Mutating a minibinder against ribonuclease VapC

The target is VapC, a bacterial ribonuclease. Its binding site is a mostly helical surface of aromatic and aliphatic side chains, with charged residues and a few loop segments alongside.

The target sequence is: MFVLDTNVISETFKPRPDAGVATWMDSSLATRSYVTAMTKAELLVGLANMPDGKRKAALGSVIGAFFTTWLKTPVLAFGDREAEAYAEIVSKRRFLGRPIREFDAQIASVARSRGFAVVTRNVADFSDCGINIVNPWEGA

The starting binder, 72 residues with three helices, is: VKTAVEIKKQFRKVFRDFFRAILGDDAGVDVDNPKSWEDVDEDSAHFKRALRTFKANVRGVDRSLAELERAQ

Predicted starting complex, target first:
């Protein structure tokens, strides 16, 4: 089971996505993928920052179709079950001198509490979080 | 009845074809970068046709998913 980071999803919205990302998203692994509510919020902030108009409406349709038609899996919340994993991740990264961004720590805690891997371009952002990391840009 | 993998491939191609139609092969849309959309003429017949085609193709994918769910 996998949690998709924002950069993987954004890559699929490109006319010429990276070949490794396209291959990964076309694989059976993508059928076992989830997105966190934090990542959904980040995509929706990007939409909200567009000027009102038909382009914004079109991007809204694309994002909506991704969640309702392509993904189909439940959007994963950060809740009470993630709290212990979050504290351990943040504390360990601080101890190592490599503090993790709060947003990334939330994503990592959701993945860790479920035993899921994170799919991302930014492997270093999720290192030492007690999770497996897949970078489809580097041949999965 | 299409498999789950075949349906995901179909849908990713629907995204790709839409963005190629509105931005051409040389540009990417970045949801975090509004200026990637600056050159899209939202009033053109081309843009409107591309959006209608996208929506129709999404409905086709959704029908394929419903068929797969009923077959299982």
């Amino acid at each position: 089971m996998f949690v998709l980071d924002t950069n993987v999803i954004s890559e699929t919205f490109k006319p010429r996505p990276d070949a490794g990302v396209a291959t990964w998203m076309d694989s059976s692994l993508a059928t076992r993928s989830y997105v966190t509510a934090m990542t959904k919020a980040e995509l929706l902030v990007g939409l909200a920052n567009m000027p009102d108009g038909k382009r914004k409406a079109a991007l809204g349709s694309v994002i909506g179709a991704f969640f309702t038609t392509w993904l189909k899996t439940p959007v994963l919340a950060f809740g009470d079950r993630e709290a212990e994993a979050y504290a351990e991740i943040v504390s360990k990264r601080r101890f190592l001198g490599r503090p993790i961004r709060e947003f990334d720590a939330q994503i990592a805690s959701v993945a860790r509490s479920r035993g899921f891997a994170v799919v991302t371009r930014n492997v270093a952002d999720f290192s030492d979080c007690g999770i497996n990391i897949v970078n489809p840009w580097e041949g999965a | 009845v299409k498999t789950a993998v075949e349906i995901k491939k179909q849908f990713r191609k629907v995204f790709r074809d839409f963005f190629r139609a509105i931005l051409g092969d040389d540009a990417g849309v970045d949801v975090d970068n509004p200026k990637s959309w600056e050159d899209v003429d939202e009033d053109s017949a081309h843009f409107k046709r591309a959006l209608r085609t996208f929506k129709a193709n999404v409905r086709g994918v959704d029908r394929s998913l419903a068929e797969l769910e009923r077959a299982q």

All structures and binding effects here are computed predictions, not experimental findings. Each mutant is compared with the parent, meaning the best design so far.

G28F, in the binder loop after helix 1, is predicted to make binding weaker. The glycine has no steady contact, whereas the phenylalanine lies against target K14, and binder R16 picks up target P15. Added contacts don't explain a loss, though the loop may need glycine's backbone freedom.

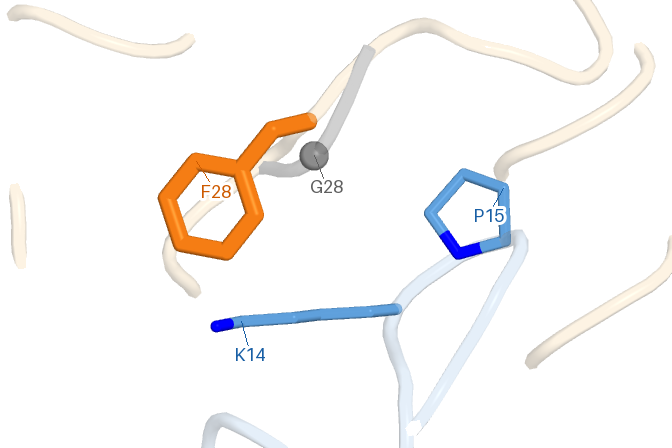
G28F beside target K14 and P15, with the old side chain in gray, the new one in orange and target residues in blue. Dashes in these pictures mark polar contacts in a single prediction; the description keeps to bonds found in a majority of the models.

V40E, in the loop after helix 2, gives a computed loss in affinity. The valine rests against target R55 and hydrogen bonds to it through the backbone. Glutamate might seem a natural partner for arginine, but the mutant has no reliable bound pose, so the valine's compact nonpolar shape may matter more.

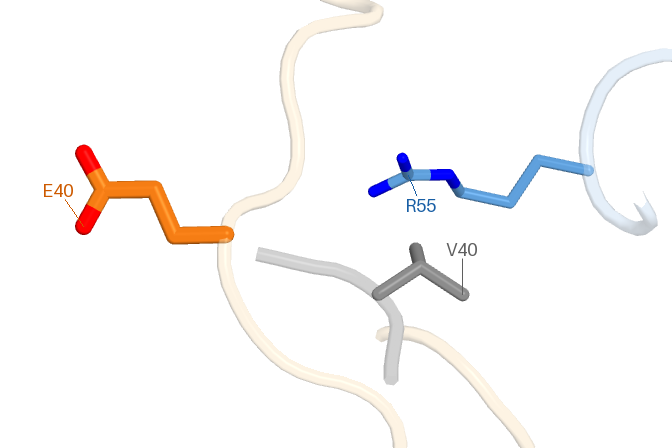
V40E laid onto the parent's pose, with target R55.

Judged against the parent, F18L in helix 1 has a far looser predicted hold. The phenylalanine covers target V62, and with leucine the binder cannot be placed with confidence. Being hydrophobic is apparently not enough, and the ring's size or shape probably counts.

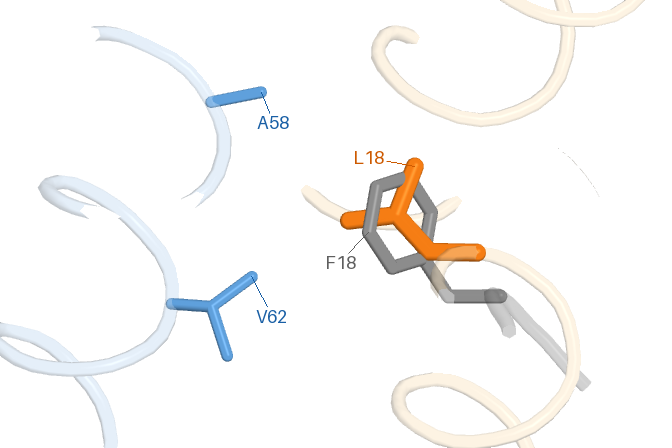
F18L with target A58 and V62.

Think of K9D, also in helix 1, as a large downgrade to modelled binding. The lysine lies against target D26. The mutant's pose is uncertain, but putting one carboxylate beside another would plausibly turn attraction into repulsion.

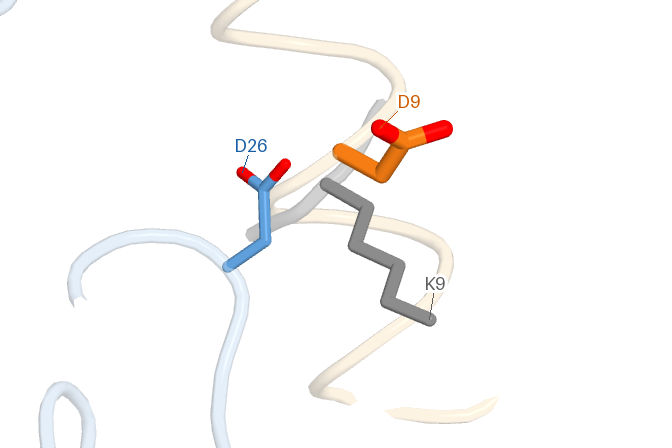
K9D with target D26.

G24V, just past helix 1, is predicted to weaken binding. The glycine only grazes target P15, so there is little contact to lose, yet the mutant has no convincing pose. A branched residue may fit poorly where the chain turns out of the helix.

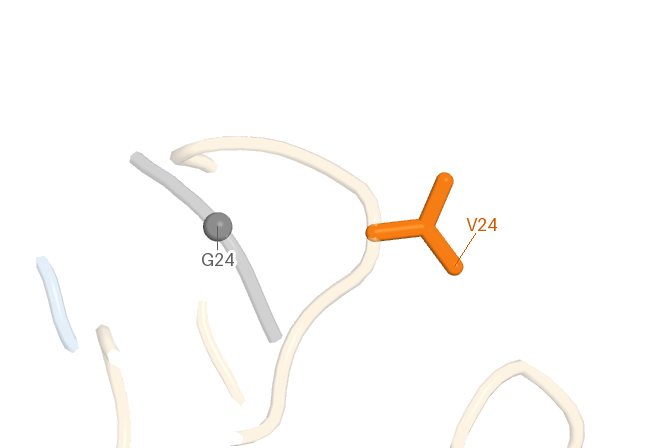
G24V laid onto the parent's pose, with no target residue close enough to draw.

K8I, in helix 1, performs worse than the parent in the prediction. The lysine lies along target A30, T31 and W70 and has hydrogen bonds with W70, including one to its backbone. Isoleucine is shorter and has no side-chain donor, which may be why no dependable pose emerges.

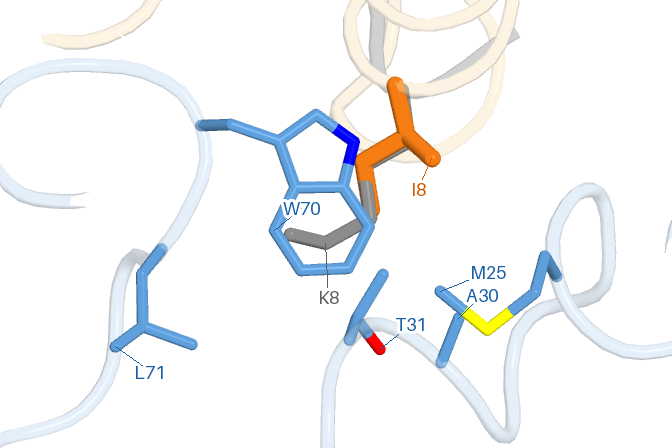
K8I among target M25, A30, T31, W70 and L71.

On this prediction, V5Y near the start of helix 1 would make binding weaker. The valine touches target S28, while the tyrosine meets target D26 instead. Binder F54 gains target S61, but binder K8 loses target A30, suggesting that the larger ring disturbs how this end of the helix sits.

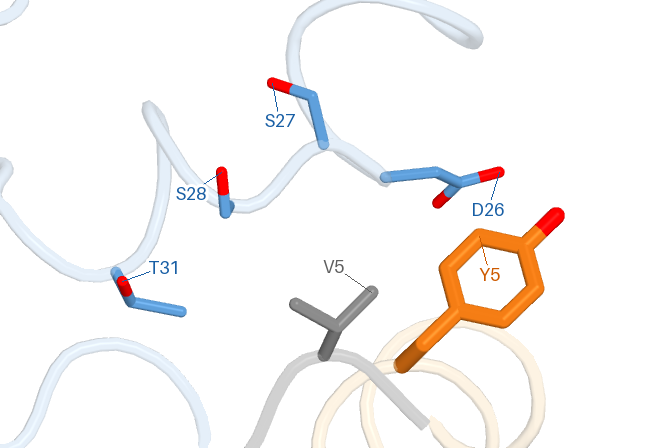
V5Y with target D26, S27, S28 and T31.

D62N, in helix 3, gives essentially no change in computed affinity. The aspartate only brushes target T69, whereas the asparagine hydrogen bonds to it, and binder F54 again reaches target S61. The new bond may do little more than replace one with water. The starting design remains the parent.

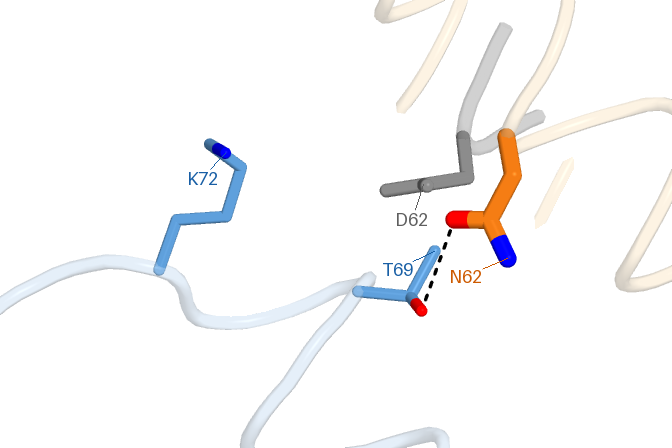
D62N with target T69 and K72.

With E42H, in the loop before helix 3, the modelled hold on the target is far looser. The glutamate nestles against target K54 and R55, hydrogen bonds to both backbones and forms a salt bridge with R55. A mostly neutral histidine is unlikely to do all that, and the mutant cannot be reliably placed.

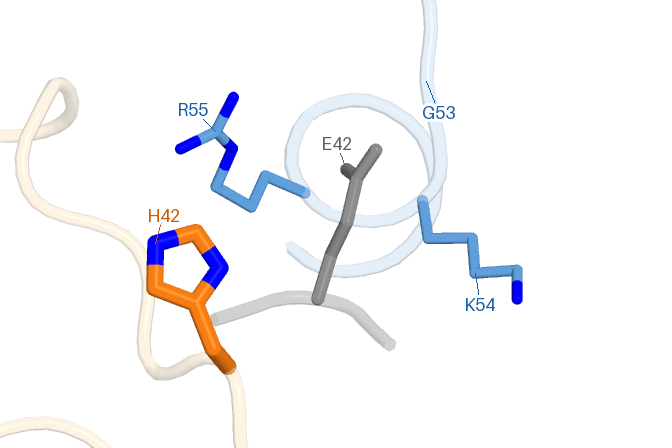
E42H laid onto the parent's pose, with target G53, K54 and R55.

F15Q, in the middle of helix 1, is a large upgrade to predicted binding. The phenylalanine contacts target F13, V62, F66 and W70. Glutamine keeps the F13 contact and adds a hydrogen bond to target T12, while binder F11 gains target F66 and binder F54 gains target S61. A slimmer side chain with a polar partner may let its neighbors settle in better. This mutant becomes the parent.

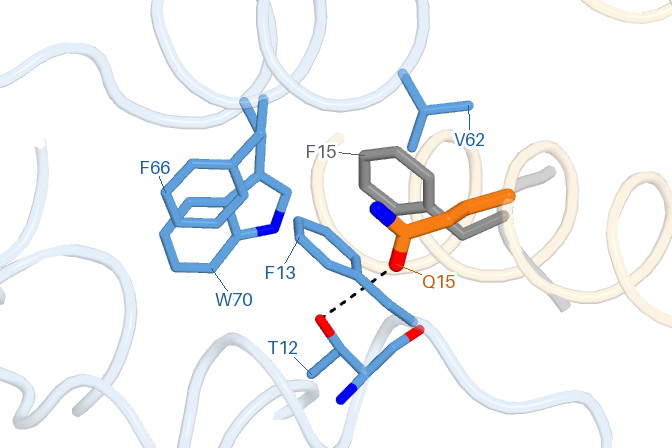
F15Q among target T12, F13, V62, F66 and W70.

L65W, late in helix 3, is predicted to strengthen binding. The leucine touches target T69 and K72. Tryptophan stays against K72 and hydrogen bonds to the T69 backbone, so the indole seems to supply both a broad face and a donor that leucine lacks. It is carried forward along with Q15.

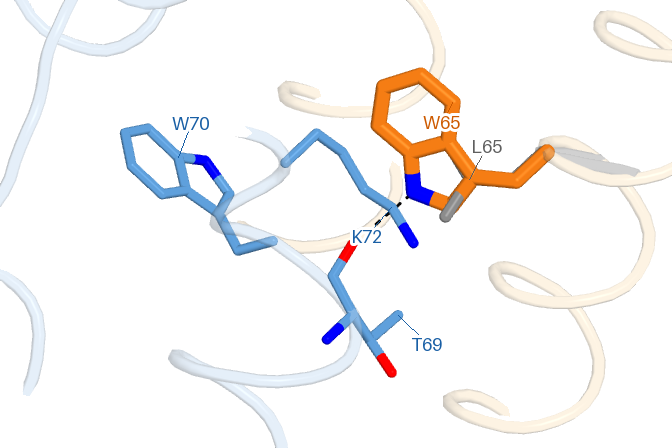
L65W with target T69, W70 and K72.

F47E, early in helix 3, is computed to perform worse than this new parent. The ring spans target K54, R55 and A58, but glutamate keeps only K54, with no salt bridge. Contacts shift elsewhere too: binder F18 gains target A58, while binder D25 loses its backbone hydrogen bond to target R16. Although the patch is basic, nonpolar coverage appears to serve better here than opposite charge.

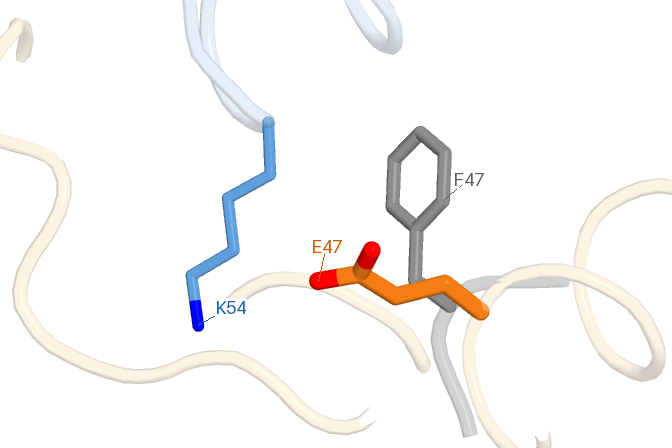
F47E with target K54, the parent laid onto the mutant's pose.

W65F, back at the far end of helix 3, would be expected to make binding weaker. Phenylalanine still meets target K72 but cannot hydrogen bond to the backbone of target T69. That points to a role for the indole NH, although other contacts also change, with binder F11 losing target F66 and binder R12 losing target A22 and M25. The tryptophan stays.

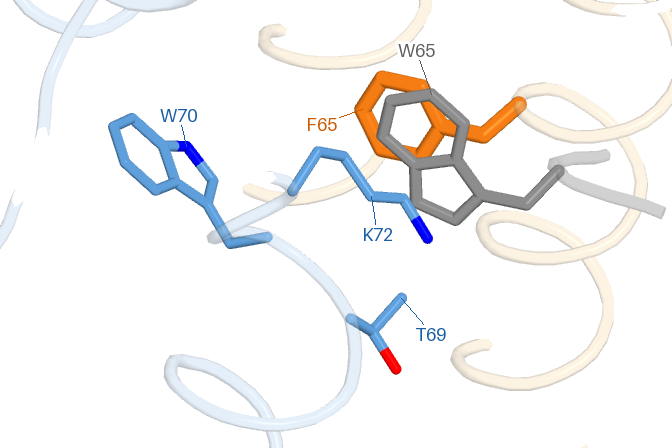
W65F with target T69, W70 and K72.

R20Q, near the end of helix 1, leaves predicted affinity about where it is. Both side chains lie against target P15 and hydrogen bond to its backbone. Glutamine removes a positive charge near target R16, but binder D25 loses its backbone bond to that arginine, and the effects may cancel. The parent keeps R20.

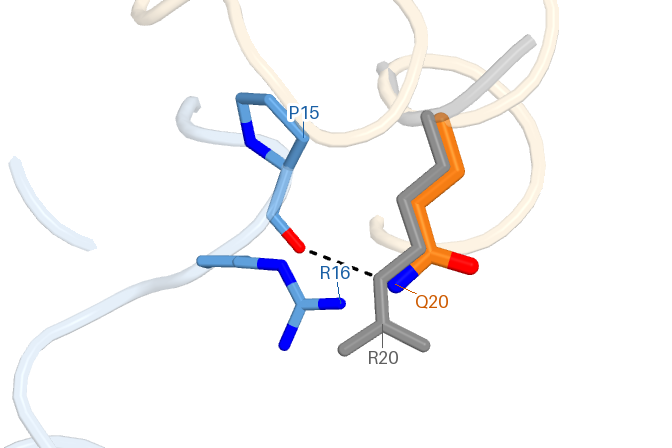
R20Q with target P15 and R16.

The modelled hold of K48M, in helix 3, is neither firmer nor looser than the parent's. The lysine sits near the like charge of target K54, which methionine only skims, and binder V31 gains target L59. The repulsion is probably mild to begin with, and the mutation is not kept.

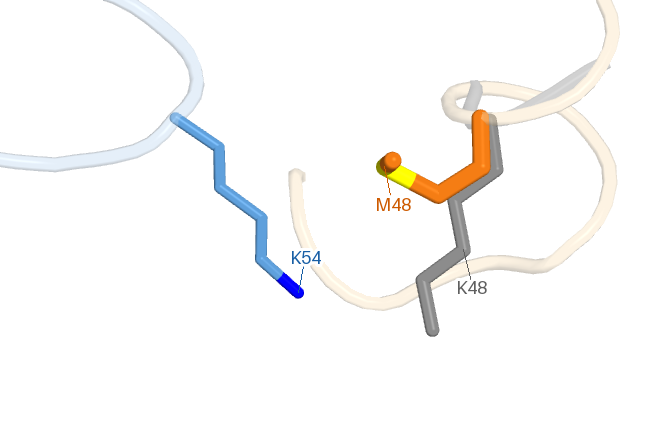
K48M with target K54.

Think of F18R, in helix 1, as a large downgrade to predicted binding. The ring that covers target V62 gives way to a flexible, charged side chain, and no trustworthy pose results. Since leucine also fares badly, the loss of the ring is a likelier common cause than charge.

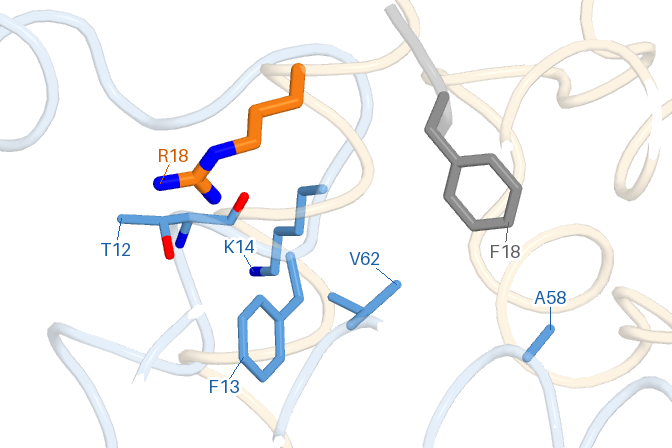
F18R laid onto the parent's pose, with target T12, F13, K14, A58 and V62.

D26Q, in the binder loop after helix 1, is predicted to leave binding about unchanged. Either side chain hardly reaches target R16. Small gains elsewhere, such as binder Q15 against target V62, may offset binder V40 losing its packing against target R55 and binder E42 losing target K54. The parent stands.

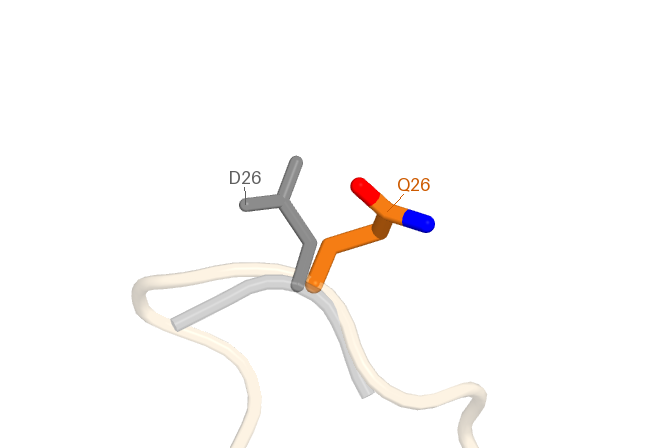
Binder mutation D26Q, with no target residue near enough to draw.

D32F, further along that loop, performs better than the parent in the prediction. The aspartate has no steady contact, but the phenylalanine reaches target S10, F13, L43, G46, L59 and I63. Filling this largely hydrophobic pocket probably outweighs the loss of a hydrogen bond between binder Q15 and target T12. Binder F19 also gains target L59. The mutation joins Q15 and W65 in the parent.

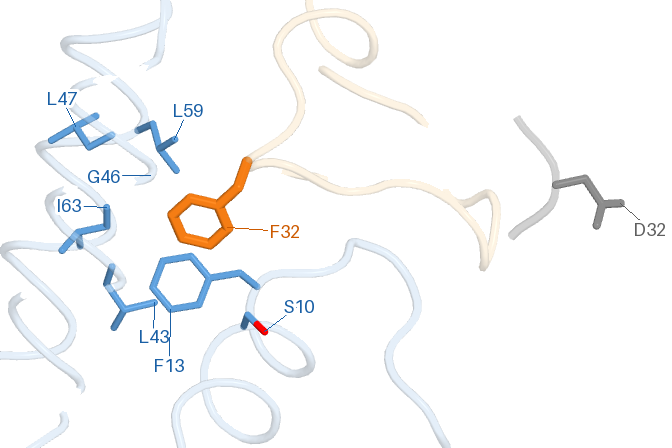
D32F among target S10, F13, L43, G46, L47, L59 and I63, the parent laid onto the mutant's pose.

On this prediction, F19L in helix 1 would make binding much the same. The phenylalanine touches target F13, P15, L59 and V62, and leucine keeps the first two. Binder V40 gains a backbone hydrogen bond to target R55, while binder F32 loses target S10. With F32 also covering target L59, the ring at position 19 may be dispensable, but the parent retains it.

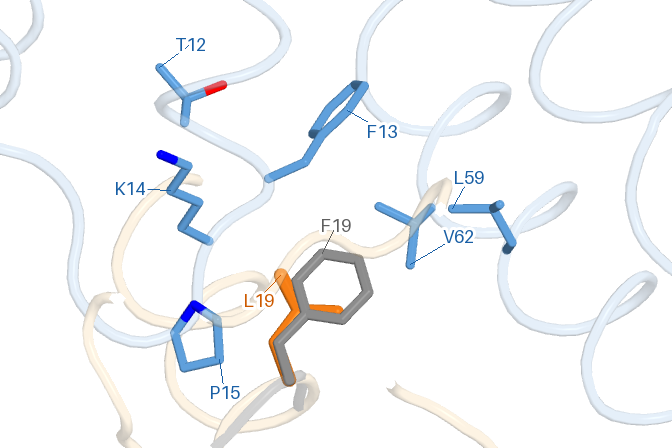
F19L with target T12, F13, K14, P15, L59 and V62.

The best design carries F15Q, D32F and L65W. It has a confidently modelled interface and is predicted to bind far better than the start.

Its sequence is: VKTAVEIKKQFRKVQRDFFRAILGDDAGVDVFNPKSWEDVDEDSAHFKRALRTFKANVRGVDRSWAELERAQ

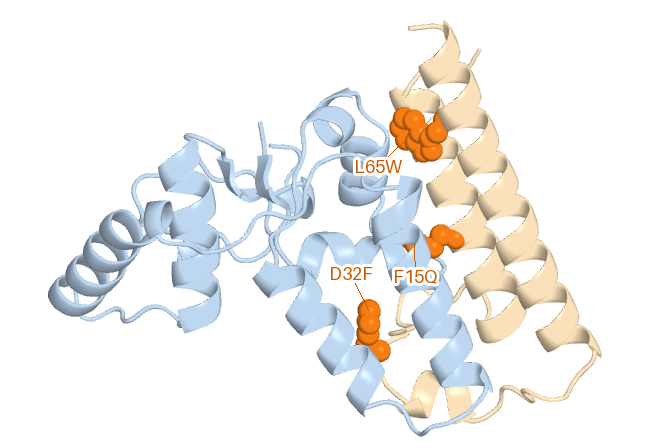
The final complex, with the target in pale blue, the binder in pale orange and the side chains of binder Q15, F32 and W65 as orange spheres.

Against VapC, the predictions favor aromatic side chains at particular binder positions: F18 over target V62, F32 in the pocket lined by target F13, L43, L59 and I63, and F47 across target K54, R55 and A58. At binder position 65 they favor tryptophan, which can both lie against target K72 and bond to the backbone of target T69. Rings are not preferred everywhere. Binder position 19 tolerates leucine, at least with F32 present, and position 15 does far better with glutamine, which in the final model bonds to the backbone of target T12.

The predictions also favor keeping the binder's polar anchors: K8 at target W70, K9 beside target D26, and E42 at target K54 and R55, with V40 alongside. They argue against an acid at binder position 9, against trading the nonpolar contacts at 40 or 47 for glutamate, and against the larger side chains tried at V5, G24 and G28. Relieving like charges at binder positions 20 and 48, or swapping an acid for an amide at 26 or 62, makes little predicted difference.